# Designing a nanobody against a Gemmatimonadota lipoprotein

A tyrosine on a helix offers its aromatic ring to a binder at this site on a lipoprotein from a Gemmatimonadota bacterium. The site also holds a second tyrosine, on a strand, and a pair of acidic residues. Every structure and outcome here is computed rather than measured.

Target sequence: MQSYFRCLAMISVLALGACASGSGGSSAPRSNPNQIVAAELTGQYSTMSVYEAIGRLRPTWFRTRATEAEAVARVDNQNYGLSYLRSLPAEDVATLNFVNRRDATFRFGGRWDGPVIQVTTLRR

Starting nanobody: QVQLVESGGGLVQPGGSLRLSCAASGFTFSSRDTGWFRQDPGKEREFVAALVGSTGSTAYADSVKGRFTISRDNAKNTLYLQMNNPKPEDTAVYYCARLLPLRPDGRGIQALYWGQGTQVTVSS

The two are predicted to dock like this:
């Protein structure tokens, strides 16, 4: 009984320290919080929609500031409502980039009322 | 590897008919959106017809409505374009394409992958 609890406690401590153990250890990538690359969309994500994948990997991209409109999905050079990403397969994506409202005006020109999720598709 | 291989092109008389085929592989044909485009030399490719993989719903360019019919055979992974009552203006290279998900309003039709094309010539 005592040894089993010590093992469980060690597992719990290691689980709590696992975040600290960024030891996940091998060449753990420092992911860009404003970008998802194709390498992150493999395995379990390859069968998801882009919307689902973002919800798992970067959920804060879906938060709408009180002073801004909902994010626009820009797929290559065309704009869509955010809900379009529910139909877009993650397997078709090369990169996803979160572009805040200020940077969207600079990058894309024109007028933006909220952030942009830029989707770059795999083509050919 | 996504592959799209068109066949069935050739010479047709005005008022006749011709059926194009597109053999598809390397993706889940029954659930992905596909379509046909055409191109005159020196011009951009023009949308002709599209088919929503999940529902079977279709869309057509105004210039071909009532004359062309898009269809598919999911067991054969094959997309078809039935060209009835062709006109000299329909002369072009016809391309099969796998598309980004189609929107209900028909805006933003984009192709991700193209076939090599098949020539259709409508004699005058």
């Amino acid at each position: 009984m005592q040894s089993y609890f010590r093992c469980l406690a060690m597992i719990s401590v290691l689980a709590l320290g696992a975040c600290a153990s960024g030891s996940g250890g091998s060449s753990a990538p420092r992911s860009n919080p404003n970008q998802i690359v194709a390498a992150e969309l493999t395995g379990q994500y390859s069968t998801m929609s882009v919307y689902e994948a973002i919800g798992r990997l970067r959920p804060t991209w879906f938060r709408t500031r009180a002073t801004e409109a909902e994010a626009v999905a820009r797929v290559d050079n065309q704009n869509y409502g955010l809900s379009y990403l529910r139909s877009l397969p993650a397997e078709d994506v090369a990169t996803l980039n979160f572009v805040n409202r200020r940077d969207a005006t600079f990058r894309f020109g024109g007028r933006w009322d909220g952030p942009v999720i830029q989707v770059t598709t795999l083509r050919r | 590897q996504v592959q799209l291989v068109e066949s069935g092109g050739g010479l047709v008389q005005p008022g006749g008919s011709l059926r194009l085929s597109c053999a598809a592989s390397g993706f889940t044909f029954s659930s992905r959106d596909t379509g046909w485009f055409r191109q005159d030399p020196g011009k951009e490719r023009e949308f002709v017809a599209a088919l929503v993989g999940s529902t079977g719903s279709t869309a057509y360019a105004d210039s071909v409505k009532g004359r062309f019919t898009i269809s598919r055979d999911n067991a054969k992974n094959t997309l078809y374009l039935q060209m009835n009552n062709p006109k000299p203006e329909d002369t072009a290279v016809y391309y099969c394409a796998r598309l980004l998900p189609l929107r209900p309003d028909g805006r933003g039709i984009q192709a991700l992958y193209w076939g090599q094309g098949t020539q259709v010539t409508v004699s005058s």

Residues are numbered sequentially along each chain, not by an antibody scheme. All replacements are in the nanobody, which initially meets the target through its CDR3 loop and Arg32 of CDR1.

## 1. What comes of changing glycine 53 to alanine and proline 104 to serine?

The variant is a poorer predicted binder than the starting design, which remains the running best. Neither position 53 in CDR2 nor 104 in CDR3 has a lasting target contact before or after, so contacts do not explain the loss.

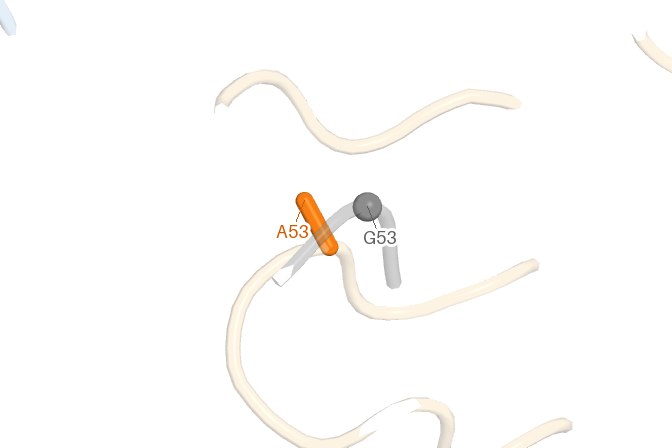
Glycine 53 to alanine, with the old residue gray and the new orange; target residues, blue in other close-ups, are too distant to appear. Throughout, dashed lines are the polar contacts of just the one model drawn; the text counts only contacts that most of the models share.

## 2. How do arginine 103 to serine and tyrosine 113 to histidine fare?

Computed binding goes up, and both CDR3 replacements are kept. Ser103 still lies against the target's Tyr80 but loses Tyr84, while His113 keeps the target's Arg124 and loses Arg123.

Elsewhere, the binder's Leu100 moves from target Val75 to Thr121, which binder Leu112 leaves, and binder Arg98 loses its salt bridge to target Glu91. These changes, mostly losses, offer no clear reason for the gain.

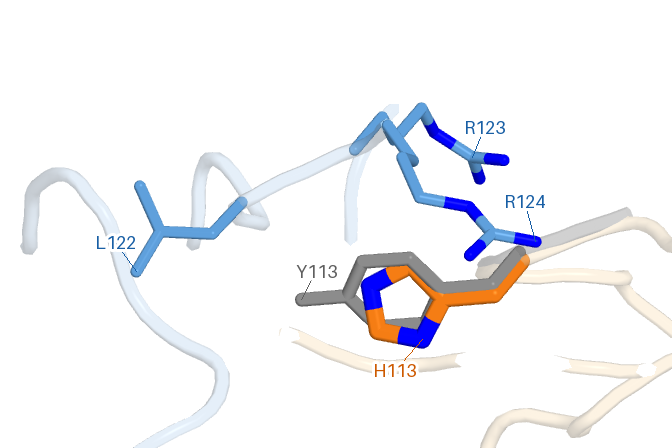
Tyrosine 113 to histidine, beside target Leu122, Arg123 and Arg124.

## 3. What about arginine 98 to serine with serine 103 to tyrosine?

The pair is computed to be strongly unfavorable and is dropped. In the running best, Arg98 forms a salt bridge with target Asp92, and Ser103 touches target Tyr80. The variant cannot be placed reliably, so the lost charge and the added bulk are only possible causes.

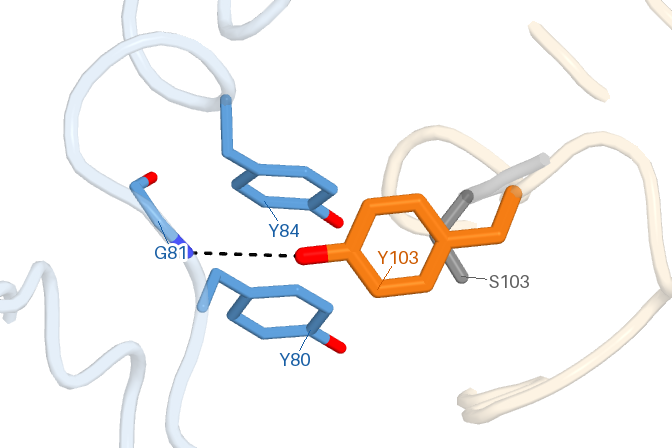
Serine 103 to tyrosine, near target Tyr80 and Tyr84.

## 4. Do leucine 100 to glutamine and leucine 112 to isoleucine make a difference?

They are predicted to weaken binding greatly, and the leucines stay. Leu100 rests on target Thr121, and Leu112 on target Asp92 and Arg123. No dependable complex emerges for the variant. Glutamine's polarity or isoleucine's branching near the backbone may disturb this CDR3 packing.

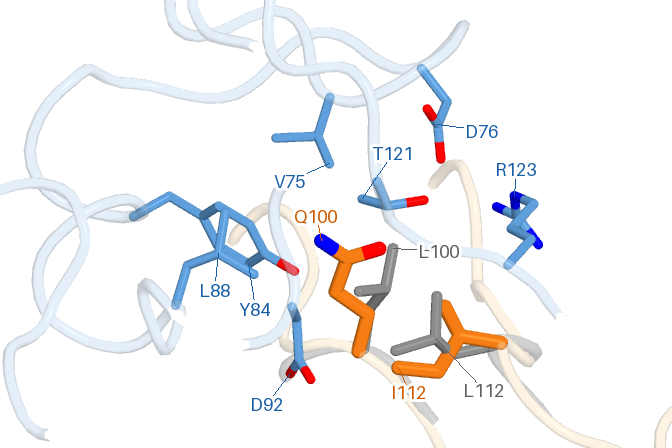
Leucine 100 to glutamine and leucine 112 to isoleucine, overlaid on the earlier pose near target Asp92, Thr121 and Arg123.

## 5. What follows from arginine 107 to asparagine and alanine 111 to aspartate?

Computed binding goes down sharply, and neither is kept. In CDR3, Arg107 only grazes target Gln78 and Tyr80, while the backbone of Ala111 hydrogen-bonds to target Arg123. The new contacts are uncertain, but a more negative loop may suit a site containing Asp76 and Asp92 poorly.

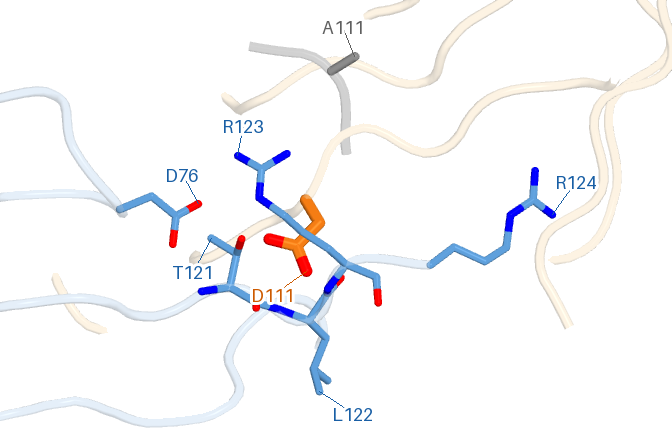
Alanine 111 to aspartate, overlaid on the earlier pose near target Asp76 and Arg123.

## 6. Where do serine 103 to proline and histidine 113 to tyrosine lead?

This variant is a better predicted binder and becomes the running best. Pro103 sits against target Tyr80, as serine does. Tyr113 merely brushes target Arg123, whereas histidine leans on Arg124, and the binder's Pro101 gains contact with target Pro89.

With Tyr113 restored, only Pro103 differs from the start, so proline is favored over the original arginine. Its ring may steady the loop beside the target's tyrosine.

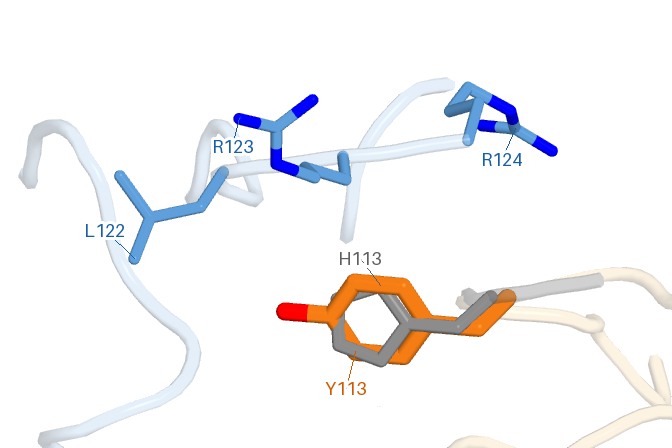
Histidine 113 to tyrosine, with target Leu122, Arg123 and Arg124.

## 7. What is the effect of leucine 102 to valine and glutamine 110 to alanine?

Together they are computed to be unfavorable, and the running best stands. Position 102 has no persistent target contact either way. Gln110, also in CDR3, lies against target Gln78 and hydrogen-bonds to Tyr80 and the backbone of Val75, whereas alanine scarcely reaches Gln78.

The binder's Leu100 and Pro101 also lose touch with target Thr121 and Pro89, respectively. The missing amide is the likelier cause, though it is not tested alone.

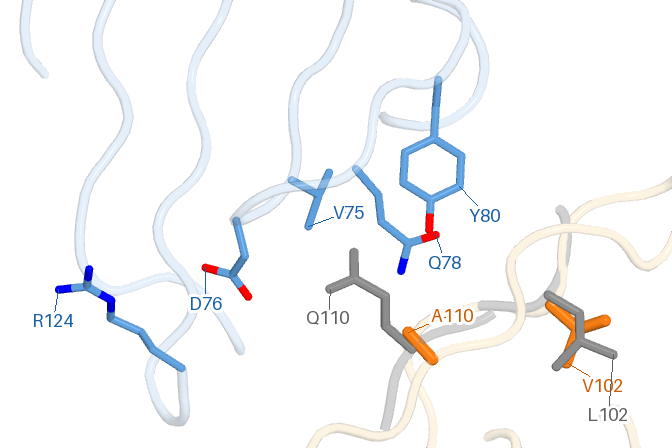
Glutamine 110 to alanine and leucine 102 to valine, with target Val75, Gln78 and Tyr80.

## 8. How does the design take arginine 32 to leucine and tyrosine 113 to phenylalanine?

It becomes a much poorer predicted binder, so both are discarded. Arg32 touches target Pro89 and pairs with Glu91, while Tyr113 hardly meets target Arg123. The variant has no trustworthy placement, but losing a salt bridge plausibly costs more than losing a hydroxyl.

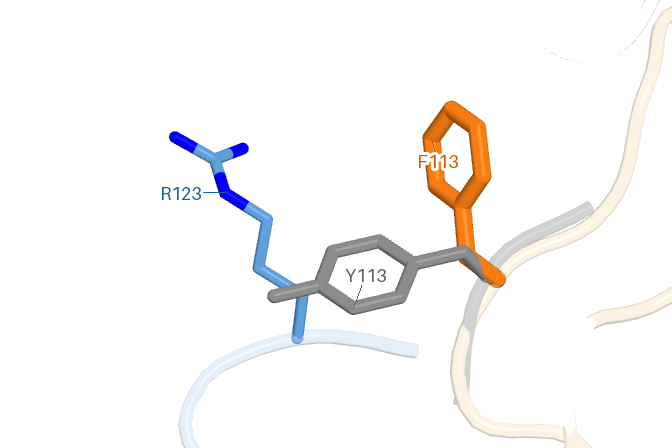
Tyrosine 113 to phenylalanine, overlaid on the earlier pose beside target Arg123.

## 9. What happens with glycine 108 to arginine and leucine 112 to histidine?

The pair is predicted to strengthen binding and is carried forward. Arg108 in CDR3 retains glycine's backbone hydrogen bond to target Tyr80. It also packs against the target's Gln78 and Tyr80 and hydrogen-bonds to the backbone of Asn79.

His112 keeps leucine's packing with target Asp92 and Thr121. It gives up target Arg123 and a backbone bond with Arg124, hydrogen-bonding instead to Thr121 and the backbone of Leu122. The binder's Arg32 gains a salt bridge to target Asp92, although both it and binder Pro101 leave target Pro89. The new polar contacts may explain the gain, but neither replacement can take sole credit.

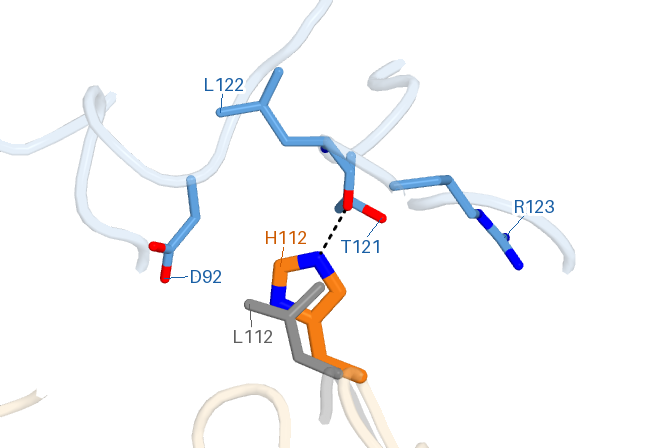
Leucine 112 to histidine, among target Asp92, Thr121, Leu122 and Arg123.

## 10. What do proline 101 to leucine and arginine 108 to lysine do?

Computed binding goes down steeply, leaving the running best unchanged. Pro101 in CDR3 nestles against target Tyr84, Ser87 and Leu88, with a backbone hydrogen bond to Tyr84. The variant's arrangement is unresolved. Leucine may fit that surface poorly, or lysine may not reproduce Arg108's contacts along the target strand.

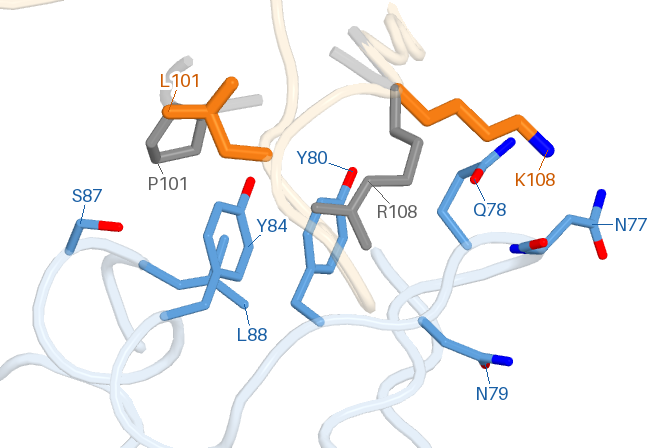
Proline 101 to leucine and arginine 108 to lysine, overlaid on the earlier pose near target Asn79, Tyr80 and Tyr84.

## 11. And proline 101 to alanine with arginine 108 to tyrosine?

This is a far poorer predicted binder and is set aside. The backbone hydrogen bonds at these positions survive, but Ala101 loses target Leu88, and Tyr108 lacks the bond to target Asn79. The nanobody shifts, its Gln110 losing target Gln78 and its His112 no longer packing against target Asp92 and Thr121. Proline's shape, arginine's hydrogen bonding or both seem to hold it in place.

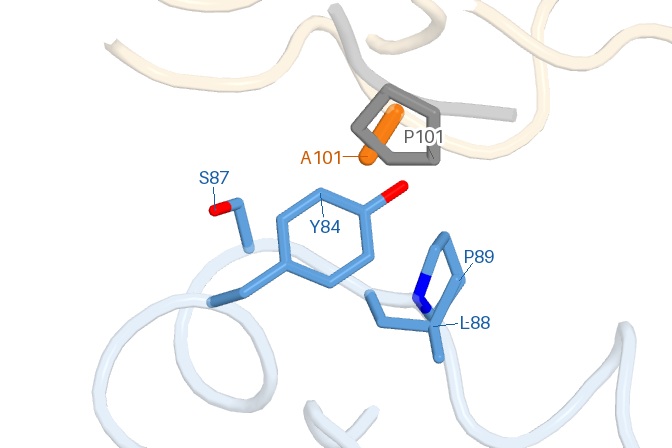
Proline 101 to alanine, facing target Tyr84, Ser87, Leu88 and Pro89.

## 12. How about aspartate 105 to serine and glutamine 110 to proline?

They are computed to be highly unfavorable and are not retained. Asp105 in CDR3 has no regular target partner, whereas Gln110 bonds to target Val75 and Tyr80. No credible complex is obtained. Like alanine, proline lacks the side-chain amide, and it may also distort the loop.

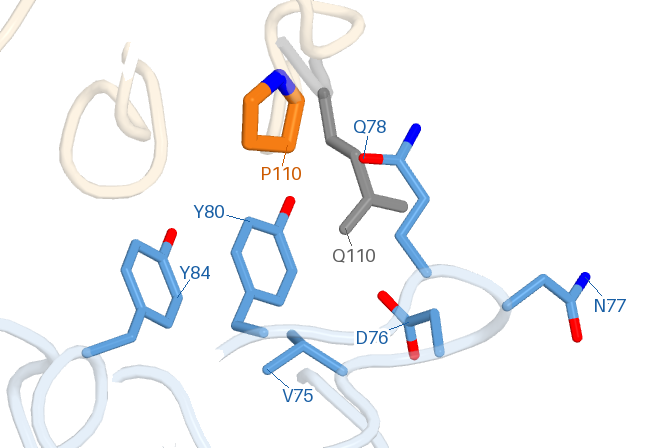
Glutamine 110 to proline, near target Val75, Gln78 and Tyr80.

## 13. What results from arginine 32 to isoleucine and leucine 100 to glutamine?

They are predicted to weaken binding severely, so the running best holds. Arg32 pairs with target Glu91 and Asp92, which isoleucine cannot do, and Leu100 offers target Thr121 a nonpolar surface. The new interface is too uncertain to read, and either loss could matter.

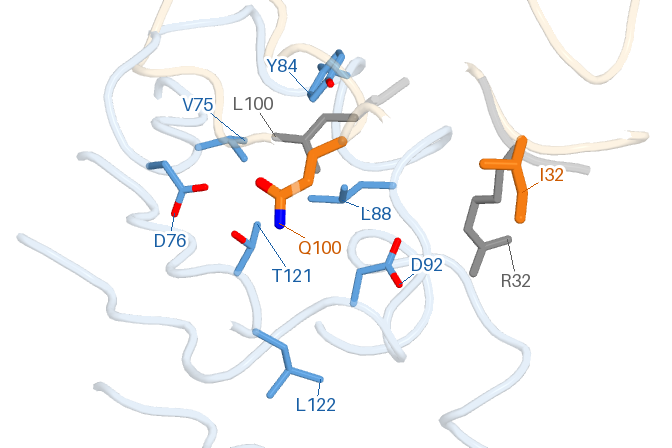
Leucine 100 to glutamine and arginine 32 to isoleucine, overlaid on the earlier pose near target Asp92 and Thr121.

## 14. How do arginine 32 to lysine and proline 103 to leucine turn out?

Computed binding goes down a long way, and both are rejected. Pro103 now rests against target Tyr80 and Tyr84, but the variant finds no convincing position. Leucine may loosen the loop, and lysine, though positive, may not span target Glu91 and Asp92 as arginine does.

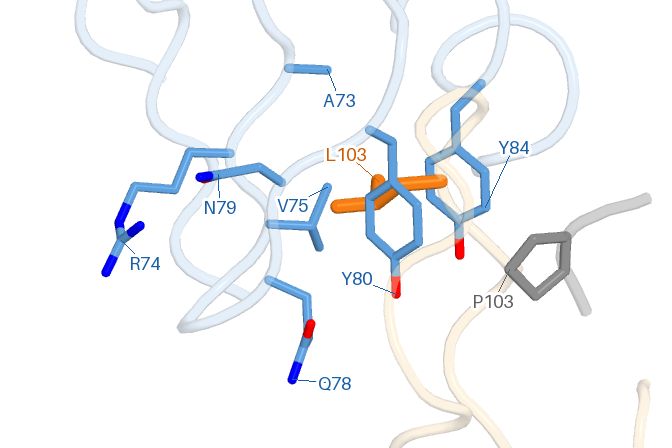
Proline 103 to leucine, overlaid on the earlier pose near target Val75, Tyr80 and Tyr84.

## 15. What comes of proline 103 to isoleucine and tyrosine 113 to glutamine?

The variant is a much poorer predicted binder and is not adopted. It removes the proline beside target Tyr80 and Tyr84 and the aromatic ring now lying on target Arg124. Either may be responsible, and the new contacts cannot be assigned reliably.

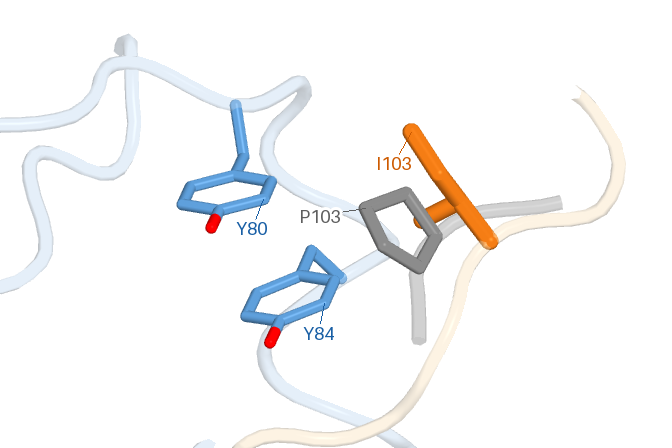
Proline 103 to isoleucine, beside target Tyr80 and Tyr84.

## What does this target want from a binder?

Variant 9 is the best overall and a far better predicted binder than the start. It carries arginine 103 to proline, glycine 108 to arginine and leucine 112 to histidine, and its interface is modelled with confidence.

Final nanobody: QVQLVESGGGLVQPGGSLRLSCAASGFTFSSRDTGWFRQDPGKEREFVAALVGSTGSTAYADSVKGRFTISRDNAKNTLYLQMNNPKPEDTAVYYCARLLPLPPDGRRIQAHYWGQGTQVTVSS

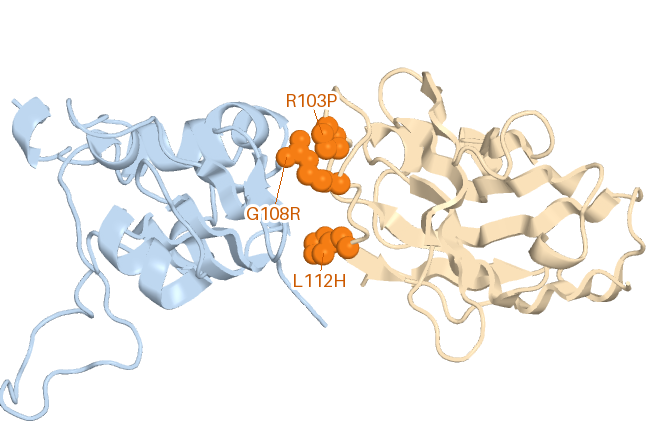
The final complex, with the target pale blue, the binder pale orange and side chains that differ from the start as orange spheres.

The predictions favor compact prolines at binder positions 101 and 103, against the target's Tyr84 and its neighbors. Along the target strand around Tyr80, they favor long hydrogen-bonding side chains, the binder's Arg108 and Gln110. Binder Arg32 and Arg98 answer the acidic patch of target Glu91 and Asp92, while the binder's nonpolar Leu100 and hydrogen-bonding His112 meet target Thr121.

Because replacements come in pairs, most of these individual preferences remain inferences. With that caution, the predictions argue against replacing those arginines, even with lysine at 32 or 108, exchanging the prolines for branched side chains, removing the amide at 110, making 100 polar or adding negative charge at 111.